# Minibinder edits against a Thermococcus HEPN domain-containing protein

Target, a HEPN domain-containing protein from Thermococcus: MVRVLVYPGDTLAAMVAEARWRKEQVEEVPTLLEYIERELQVARDTAFSLSARGEKENAAYWTGYADALEDLLKKIERREVRA

Starting minibinder: MSKKVKKRLESILKWAKKKAKNVPKSSPSYKNIKRYIKEFKRELKKGGKKGSKRAIYALAHILMLLQNHDRTPESAEYIVNALEFLMEENKKLN

Computed backbone of the complex, before any changes:
């Protein structure tokens, strides 16, 4: 399920559900690689939701963050750096 | 809404303002948080059923934005508890 940033018009129930899901993600102690992969997915979902709601500046911020995480992940996968 | 509820809302706002100091000023989230703080104060002062619900939603949006910038377990738990409180209070205003 794609996680969406909540905006005016969304229900509080949806906000609570999103917050509960995010809490579950941070309570686990992941490996560095798992953390990067999780952060990448969250950043992409966040950028997508913001873009869909017309929040261009905020979406661009999260897109840039996601691009940096993806580049780092690729370097780890290609053994250009060690995790 | 009751004096006790208003006091709790102000406490949540105080917590949120403290956490907002850690959001980069270059982030569009920083400006949005500042805007929602102003909206919260305006709507809470306006009062009534509509003002109270709008104040609750403004505060909820601040918490959701902070969630993106602070992913510690402690903050995540606080945000869930605060949003659950806001949801219950919003239901009482129906």
């Amino acid at each position: 399920m794609v996680r969406v940033l909540v905006y005016p018009g969304d229900t509080l129930a949806a906000m609570v559900a999103e917050a509960r899901w995010r809490k579950e993600q941070v309570e686990e102690v992941p490996t560095l690689l798992e953390y990067i992969e999780r952060e990448l997915q969250v950043a992409r979902d966040t950028a997508f939701s913001l873009s869909a709601r017309g929040e261009k500046e905020n979406a661009a911020y999260w897109t840039g963050y996601a691009d940096a995480l993806e580049d780092l992940l690729k370097k780890i996968e290609r053994r250009e750096v060690r995790a | 809404m009751s004096k006790k509820v208003k006091k709790r809302l102000e406490s949540i706002l105080k917590w949120a303002k403290k956490k907002a100091k850690n959001v980069p000023k270059s982030s569009p989230s920083y400006k949005n948080i500042k805007r929602y703080i102003k909206e919260f104060k305006r709507e809470l002062k306006k009062g009534g059923k509509k003002g109270s619900k709008r104040a609750i939603y403004a505060l909820a949006h601040i918490l959701m934005l902070l969630q993106n910038h602070d992913r510690t377990p402690e903050s995540a738990e606080y945000i869930v508890n605060a949003l659950e409180f806001l949801m219950e209070e919003n239901k009482k205003l129906n």

Every structure and outcome here came from computation, not from an assay.

## Pro28 to Thr and Gln67 to Tyr

Consider Pro28 to Thr with Gln67 to Tyr, which worsened predicted binding relative to the starting design, the first template. Binder Pro28, in helix 2, had rested against target Glu57, Asn58 and Tyr61, and binder Gln67, in helix 3, against target Ala19 and Arg22. The variant could not be placed reliably, leaving the cause unclear.

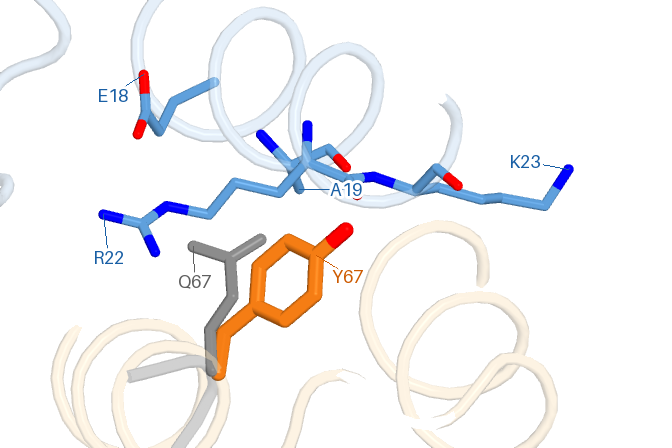
Gln67 to Tyr overlaid on the template's pose, with the old side chain gray, the new one orange, and target Glu18, Ala19, Arg22 and Lys23 blue. In every panel, a dashed line is a polar contact in that particular model; only those that persist from model to model count as bonds in the text.

## Ser29 to Leu and Asn32 to Lys

Bottom line on Ser29 to Leu with Asn32 to Lys: predicted binding was about the same, and the template stayed. In helix 2, Lys32 formed a salt bridge with target Glu55, which asparagine had only grazed. However, Leu29 lost serine's hydrogen bond to target Asn58, and binder Pro28 left target Tyr61. Gain and losses may have cancelled.

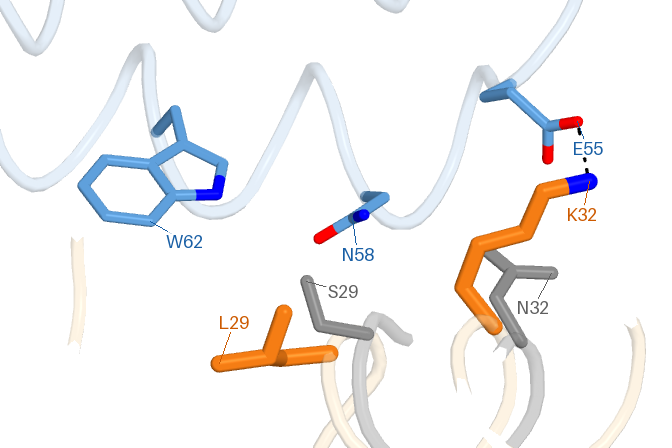
Asn32 to Lys and Ser29 to Leu, with target Glu55, Asn58 and Trp62.

## Val80 to Gln

Introducing Val80 to Gln lowered predicted binding. In helix 4, valine had nestled against target Ala19, Arg20 and Lys23, whereas glutamine gave no dependable pose. A longer, polar side chain probably suited this patch of methyl and methylene groups less well.

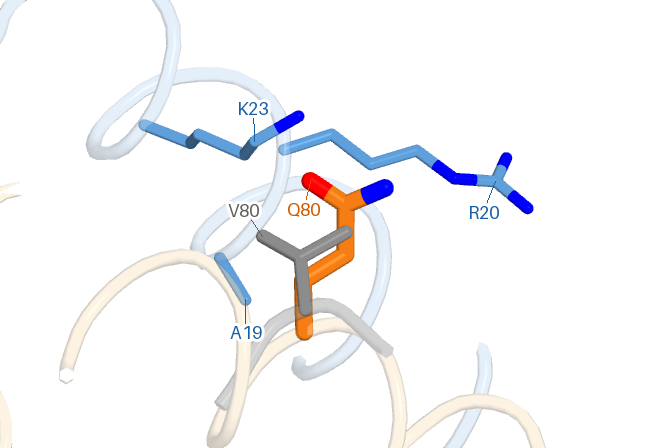
Val80 to Gln, with target Ala19, Arg20 and Lys23.

## Asn32 to Thr and Met87 to Ala

Consider Asn32 to Thr with Met87 to Ala, which improved predicted binding. Thr32 hydrogen-bonded to target Glu55 and Asn58, both scarcely reached before. Nearby, binder Ser29 gained a hydrogen bond to target Trp62, and binder Tyr36 one to target Arg53. In helix 4, Ala87 gave up most of methionine's contact with target Leu12, Ala13 and Val16. Better seating of helix 2 was a plausible cause, though neither edit was tried alone. Both entered the template.

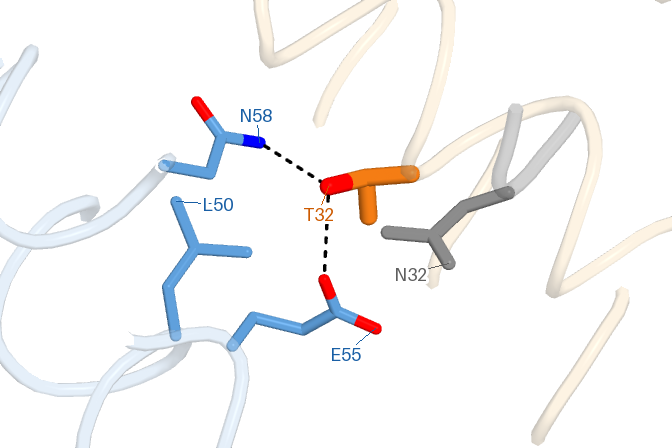
Asn32 to Thr, with target Leu50, Glu55 and Asn58.

## Arg71 to Asp and Glu84 to Tyr

Bottom line on Arg71 to Asp with Glu84 to Tyr: much poorer predicted binding. Binder Arg71, in a loop, had paired with target Glu39 while close to the like charges of target Arg22 and Arg38. Aspartate paired with that Arg22 instead. In helix 4, Tyr84 replaced a salt bridge to target Arg20 with packing and a hydrogen bond, while binder Tyr36 and Glu39 both lost target Arg53. These losses may have outweighed the relief from repulsion.

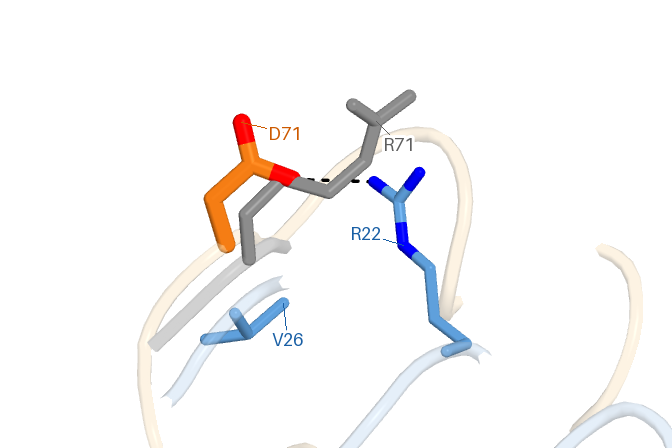
Arg71 to Asp, with target Arg22 and Val26 and the old binder overlaid on the new pose.

## Tyr57 to Asp and Arg71 to His

Introducing Tyr57 to Asp with Arg71 to His raised predicted binding, and both edits joined the template. In helix 3, position 57 exchanged packing against target Leu12 and Met15 for a salt bridge to target Arg53. His71 only brushed the target, shedding both the salt bridge to its Glu39 and the repulsion from its Arg22 and Arg38. Binder Gln67 also gained a hydrogen bond to the backbone of target Ala19. Better charge matching at either edited site could have been responsible.

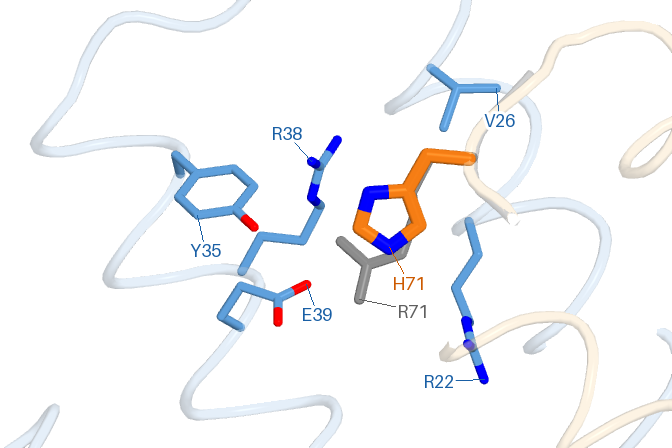
Arg71 to His, with target Arg22, Val26, Tyr35, Arg38 and Glu39.

## Met64 to Phe and Asn68 to Phe

Consider Met64 to Phe with Asn68 to Phe, which greatly worsened predicted binding. In helix 3, Met64 had lain against target Met15 and Glu18. Binder Asn68 had touched target Trp62 and hydrogen-bonded to target Arg22 and Thr46. No trustworthy pose emerged, perhaps because the middle of the interface lacked room for one or both rigid rings.

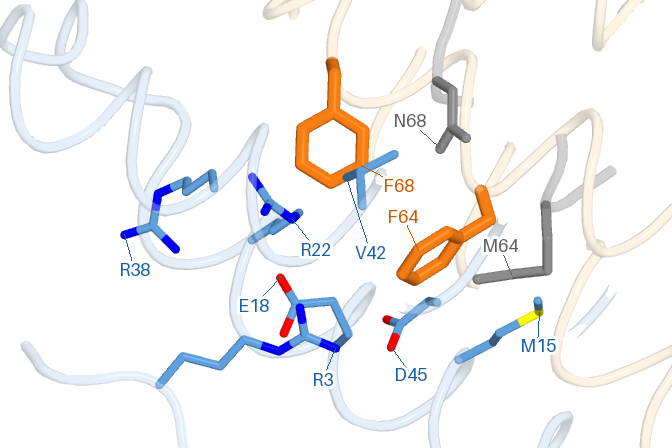
Met64 to Phe and Asn68 to Phe, with target residues including Met15, Glu18, Arg22 and Val42.

## Asn68 to Ala

Bottom line on Asn68 to Ala: greatly improved predicted binding, and a new template. Alanine kept the contact with target Trp62 but surrendered the hydrogen bonds to target Arg22 and Thr46. Binder Leu65 now also met Trp62, and binder His71 hydrogen-bonded to target Glu39. The smaller, helix-favoring residue probably let its neighbors settle more snugly. Asparagine's hydrogen bonds may not have repaid the cost of burying its amide.

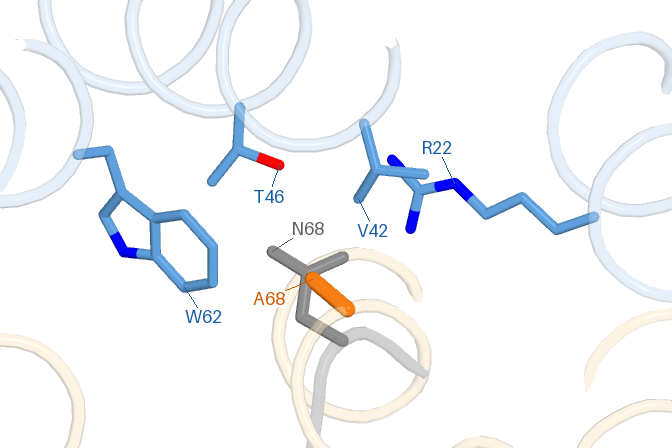
Asn68 to Ala, with target Arg22, Val42, Thr46 and Trp62.

## Tyr36 to Lys and Val80 to Leu

Introducing Tyr36 to Lys with Val80 to Leu sharply lowered predicted binding. In helix 2, tyrosine had lain across target Arg53 and Glu55, hydrogen-bonding to the arginine. Lysine put a positive charge beside that arginine, and binder Glu39 lost its salt bridge there. Binder Leu80 kept target Ala19 and Arg20 but lost Lys23. Repulsion and a poorer fit may both have contributed.

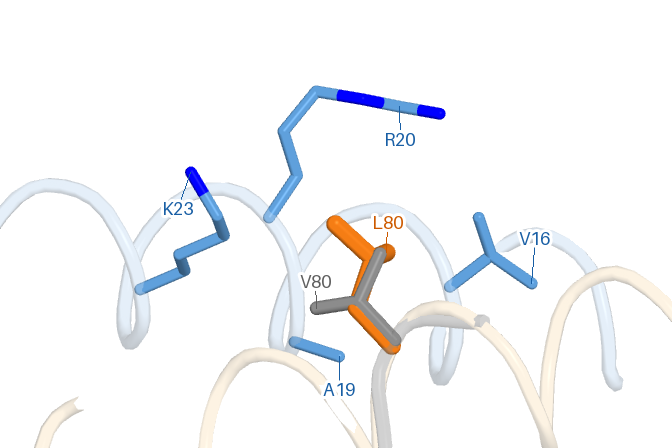
Val80 to Leu, with target Val16, Ala19, Arg20 and Lys23.

## Arg35 to Glu and Glu39 to Asp

Consider Arg35 to Glu with Glu39 to Asp, both in binder helix 2, which made predicted binding far worse. Reversing the charge at position 35 turned a salt bridge with target Glu55 into a like-charge encounter, while binder Asp39 still paired with target Arg53. Binder Pro28 and Ser29 lost their hold on target Asn58. The reversal seemed the likelier cause, though it was not isolated.

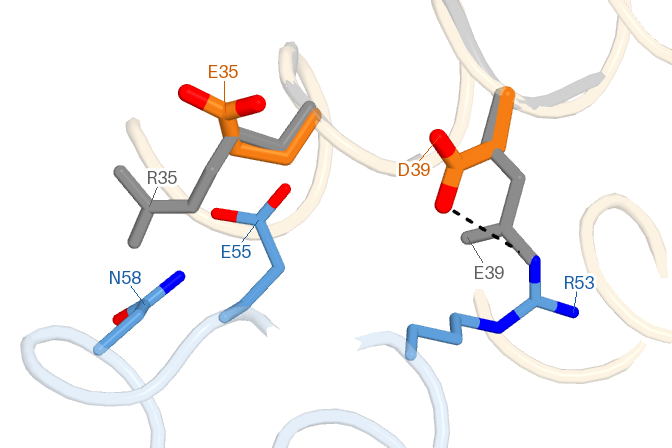
Arg35 to Glu and Glu39 to Asp, with target Arg53, Glu55 and Asn58 and the old binder overlaid on the new pose.

## His71 to Phe

Bottom line on His71 to Phe: far poorer predicted binding. Histidine had leaned on target Tyr35 and hydrogen-bonded to target Glu39. Phenylalanine, with no polar ring atoms, merely skimmed the surface. Hydrogen bonds from binder Met64 and Gln67 to target Arg22 and Ala19 also disappeared. The loop site appeared to prefer a hydrogen-bond donor without a fixed charge.

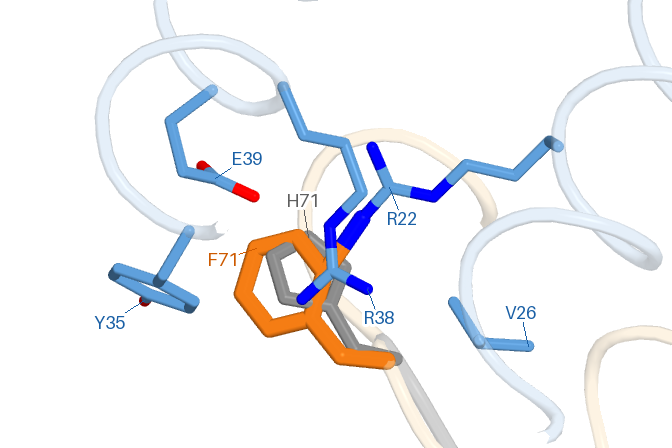
His71 to Phe, with target Arg22, Val26, Tyr35, Arg38 and Glu39.

## Tyr36 to Lys and His61 to Asp

Introducing Tyr36 to Lys with His61 to Asp greatly lowered predicted binding. In helix 3, His61 had touched target Met15 and Arg53. Aspartate left the methionine and formed a salt bridge with the arginine, but binder Glu39 and Asp57 lost theirs, and binder Lys36 lacked tyrosine's grip on it. The new ion pair apparently could not replace the network that had surrounded target Arg53.

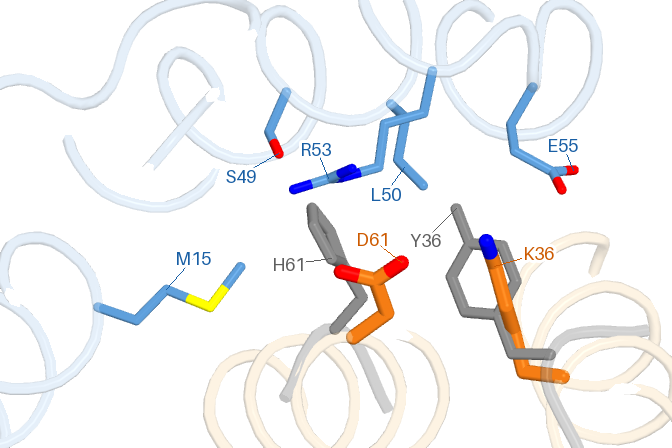
His61 to Asp and Tyr36 to Lys, with target Met15, Ser49, Leu50, Arg53 and Glu55.

## Leu65 to Met

Consider Leu65 to Met, which sharply worsened predicted binding. This helix 3 side chain moved from target Trp62 to target Leu50, and binder Met64 and Gln67 lost their hydrogen bonds to the target. Both amino acids are hydrophobic, so leucine's branched shape against the tryptophan ring was probably what mattered.

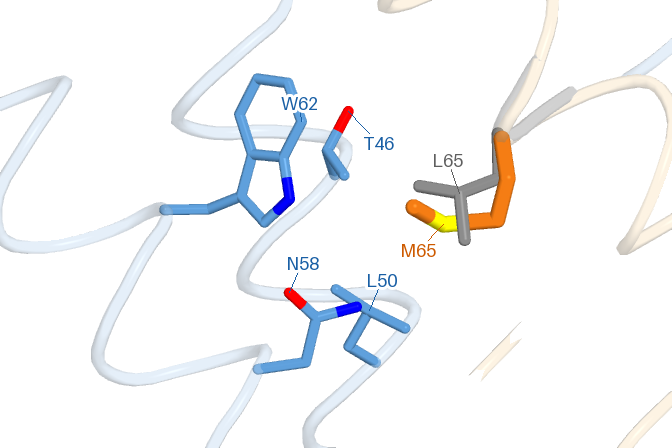
Leu65 to Met, with target Thr46, Leu50, Asn58 and Trp62.

## Glu39 to Tyr and Ile56 to Tyr

Bottom line on Glu39 to Tyr with Ile56 to Tyr: poorer predicted binding. Binder Tyr39 lost the salt bridge to target Arg53 and found no lasting partner. Position 56, in helix 3, only grazed target Leu12 before and after. The missing ion pair was the likelier cause, although binder His61 gained a hydrogen bond to the same arginine.

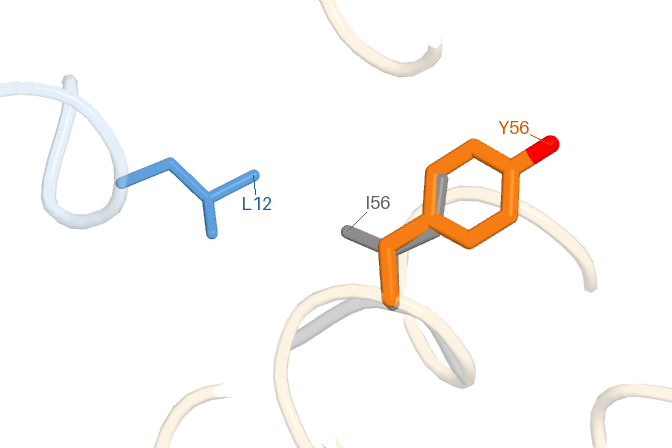
Ile56 to Tyr, with target Leu12.

## Pro28 to Gln and His61 to Tyr

Introducing Pro28 to Gln with His61 to Tyr steeply lowered predicted binding. Binder Gln28 traded target Tyr61 for target Glu57. The binder's new tyrosine kept histidine's partners and also reached target Thr11 and Ser49. However, binder Met64 shifted from target Glu18 and Arg22 toward Ser49 and Leu50, and binder Thr32 lost its hydrogen bond to target Glu55. The added contacts may have come at the price of the overall fit.

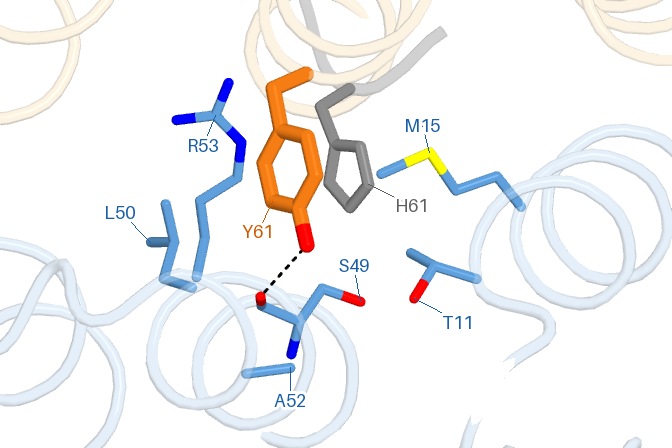
His61 to Tyr, with target residues including Thr11, Met15, Ser49 and Arg53.

## Gln67 to Lys and Glu77 to Lys

Consider Gln67 to Lys with Glu77 to Lys, which left predicted binding much worse. Binder Lys67 gained a salt bridge to target Glu18 but lost the hydrogen bond to the backbone of target Ala19. Position 77, in helix 4, stayed against target Lys23. Extra positive charge near target Arg22 and Lys23 may have hurt, though the contacts did not clearly explain so large a drop.

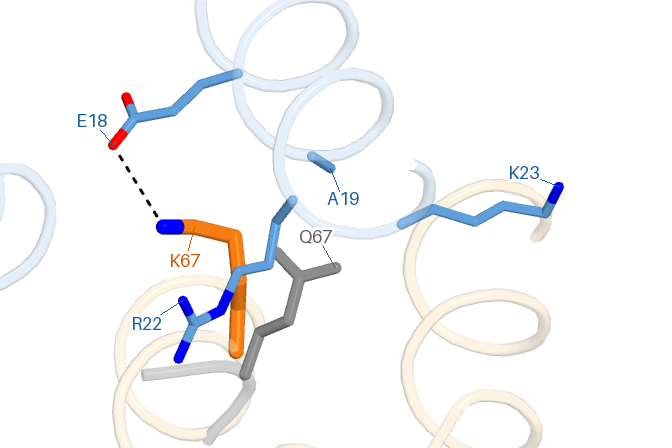
Gln67 to Lys, with target Glu18, Ala19, Arg22 and Lys23.

## Glu39 to Tyr and Ala87 to Leu

Bottom line on Glu39 to Tyr with Ala87 to Leu: much poorer predicted binding. Binder Tyr39 again forfeited the salt bridge to target Arg53. Binder Leu87 extended alanine's contact with target Leu12 to Ala13 and Val16, much like the original methionine. That extra packing either failed to compensate or was itself unfavorable.

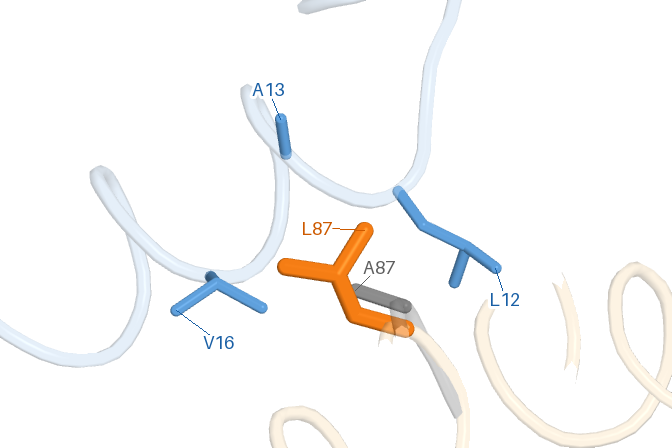
Ala87 to Leu, with target Leu12, Ala13 and Val16.

## The edits carried forward

The best design carried Asn32 to Thr, Tyr57 to Asp, Asn68 to Ala, Arg71 to His and Met87 to Ala. Its predicted binding was far better than the starting design's, and its interface was modelled with confidence.

Final sequence: MSKKVKKRLESILKWAKKKAKNVPKSSPSYKTIKRYIKEFKRELKKGGKKGSKRAIDALAHILMLLQAHDHTPESAEYIVNALEFLAEENKKLN

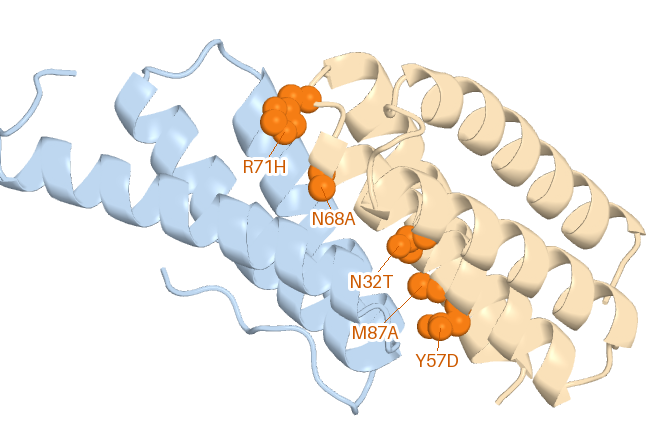
The final complex, with the target pale blue, the binder pale orange and side chains that differ from the start as orange spheres.

## What the predictions favored

Around target Arg53, Glu55 and Asn58, the predictions favored a polar network. Binder Tyr36 and acids at 39 and 57 surrounded the arginine, binder Arg35 paired with the glutamate, and small hydroxyl side chains at 29 and 32 bonded to the asparagine.

Elsewhere they favored close fit over bulk: leucine at binder position 65 and alanine at 68 against target Trp62, methionine at 64 against target Met15, and compact valine at 80 against target Ala19. Binder Gln67, His71 and Glu84 supplied polar links to target Ala19, Glu39 and Arg20, respectively.

Single edits argued against glutamine at binder position 80, phenylalanine at 71 and methionine at 65. Paired edits argued, less specifically, against larger rings at 61, 64 and 68, like charges beside target Arg53 or Glu55, and removing the acid at binder position 39. New salt bridges that came at the expense of established hydrogen bonds and ion pairs often brought no predicted gain.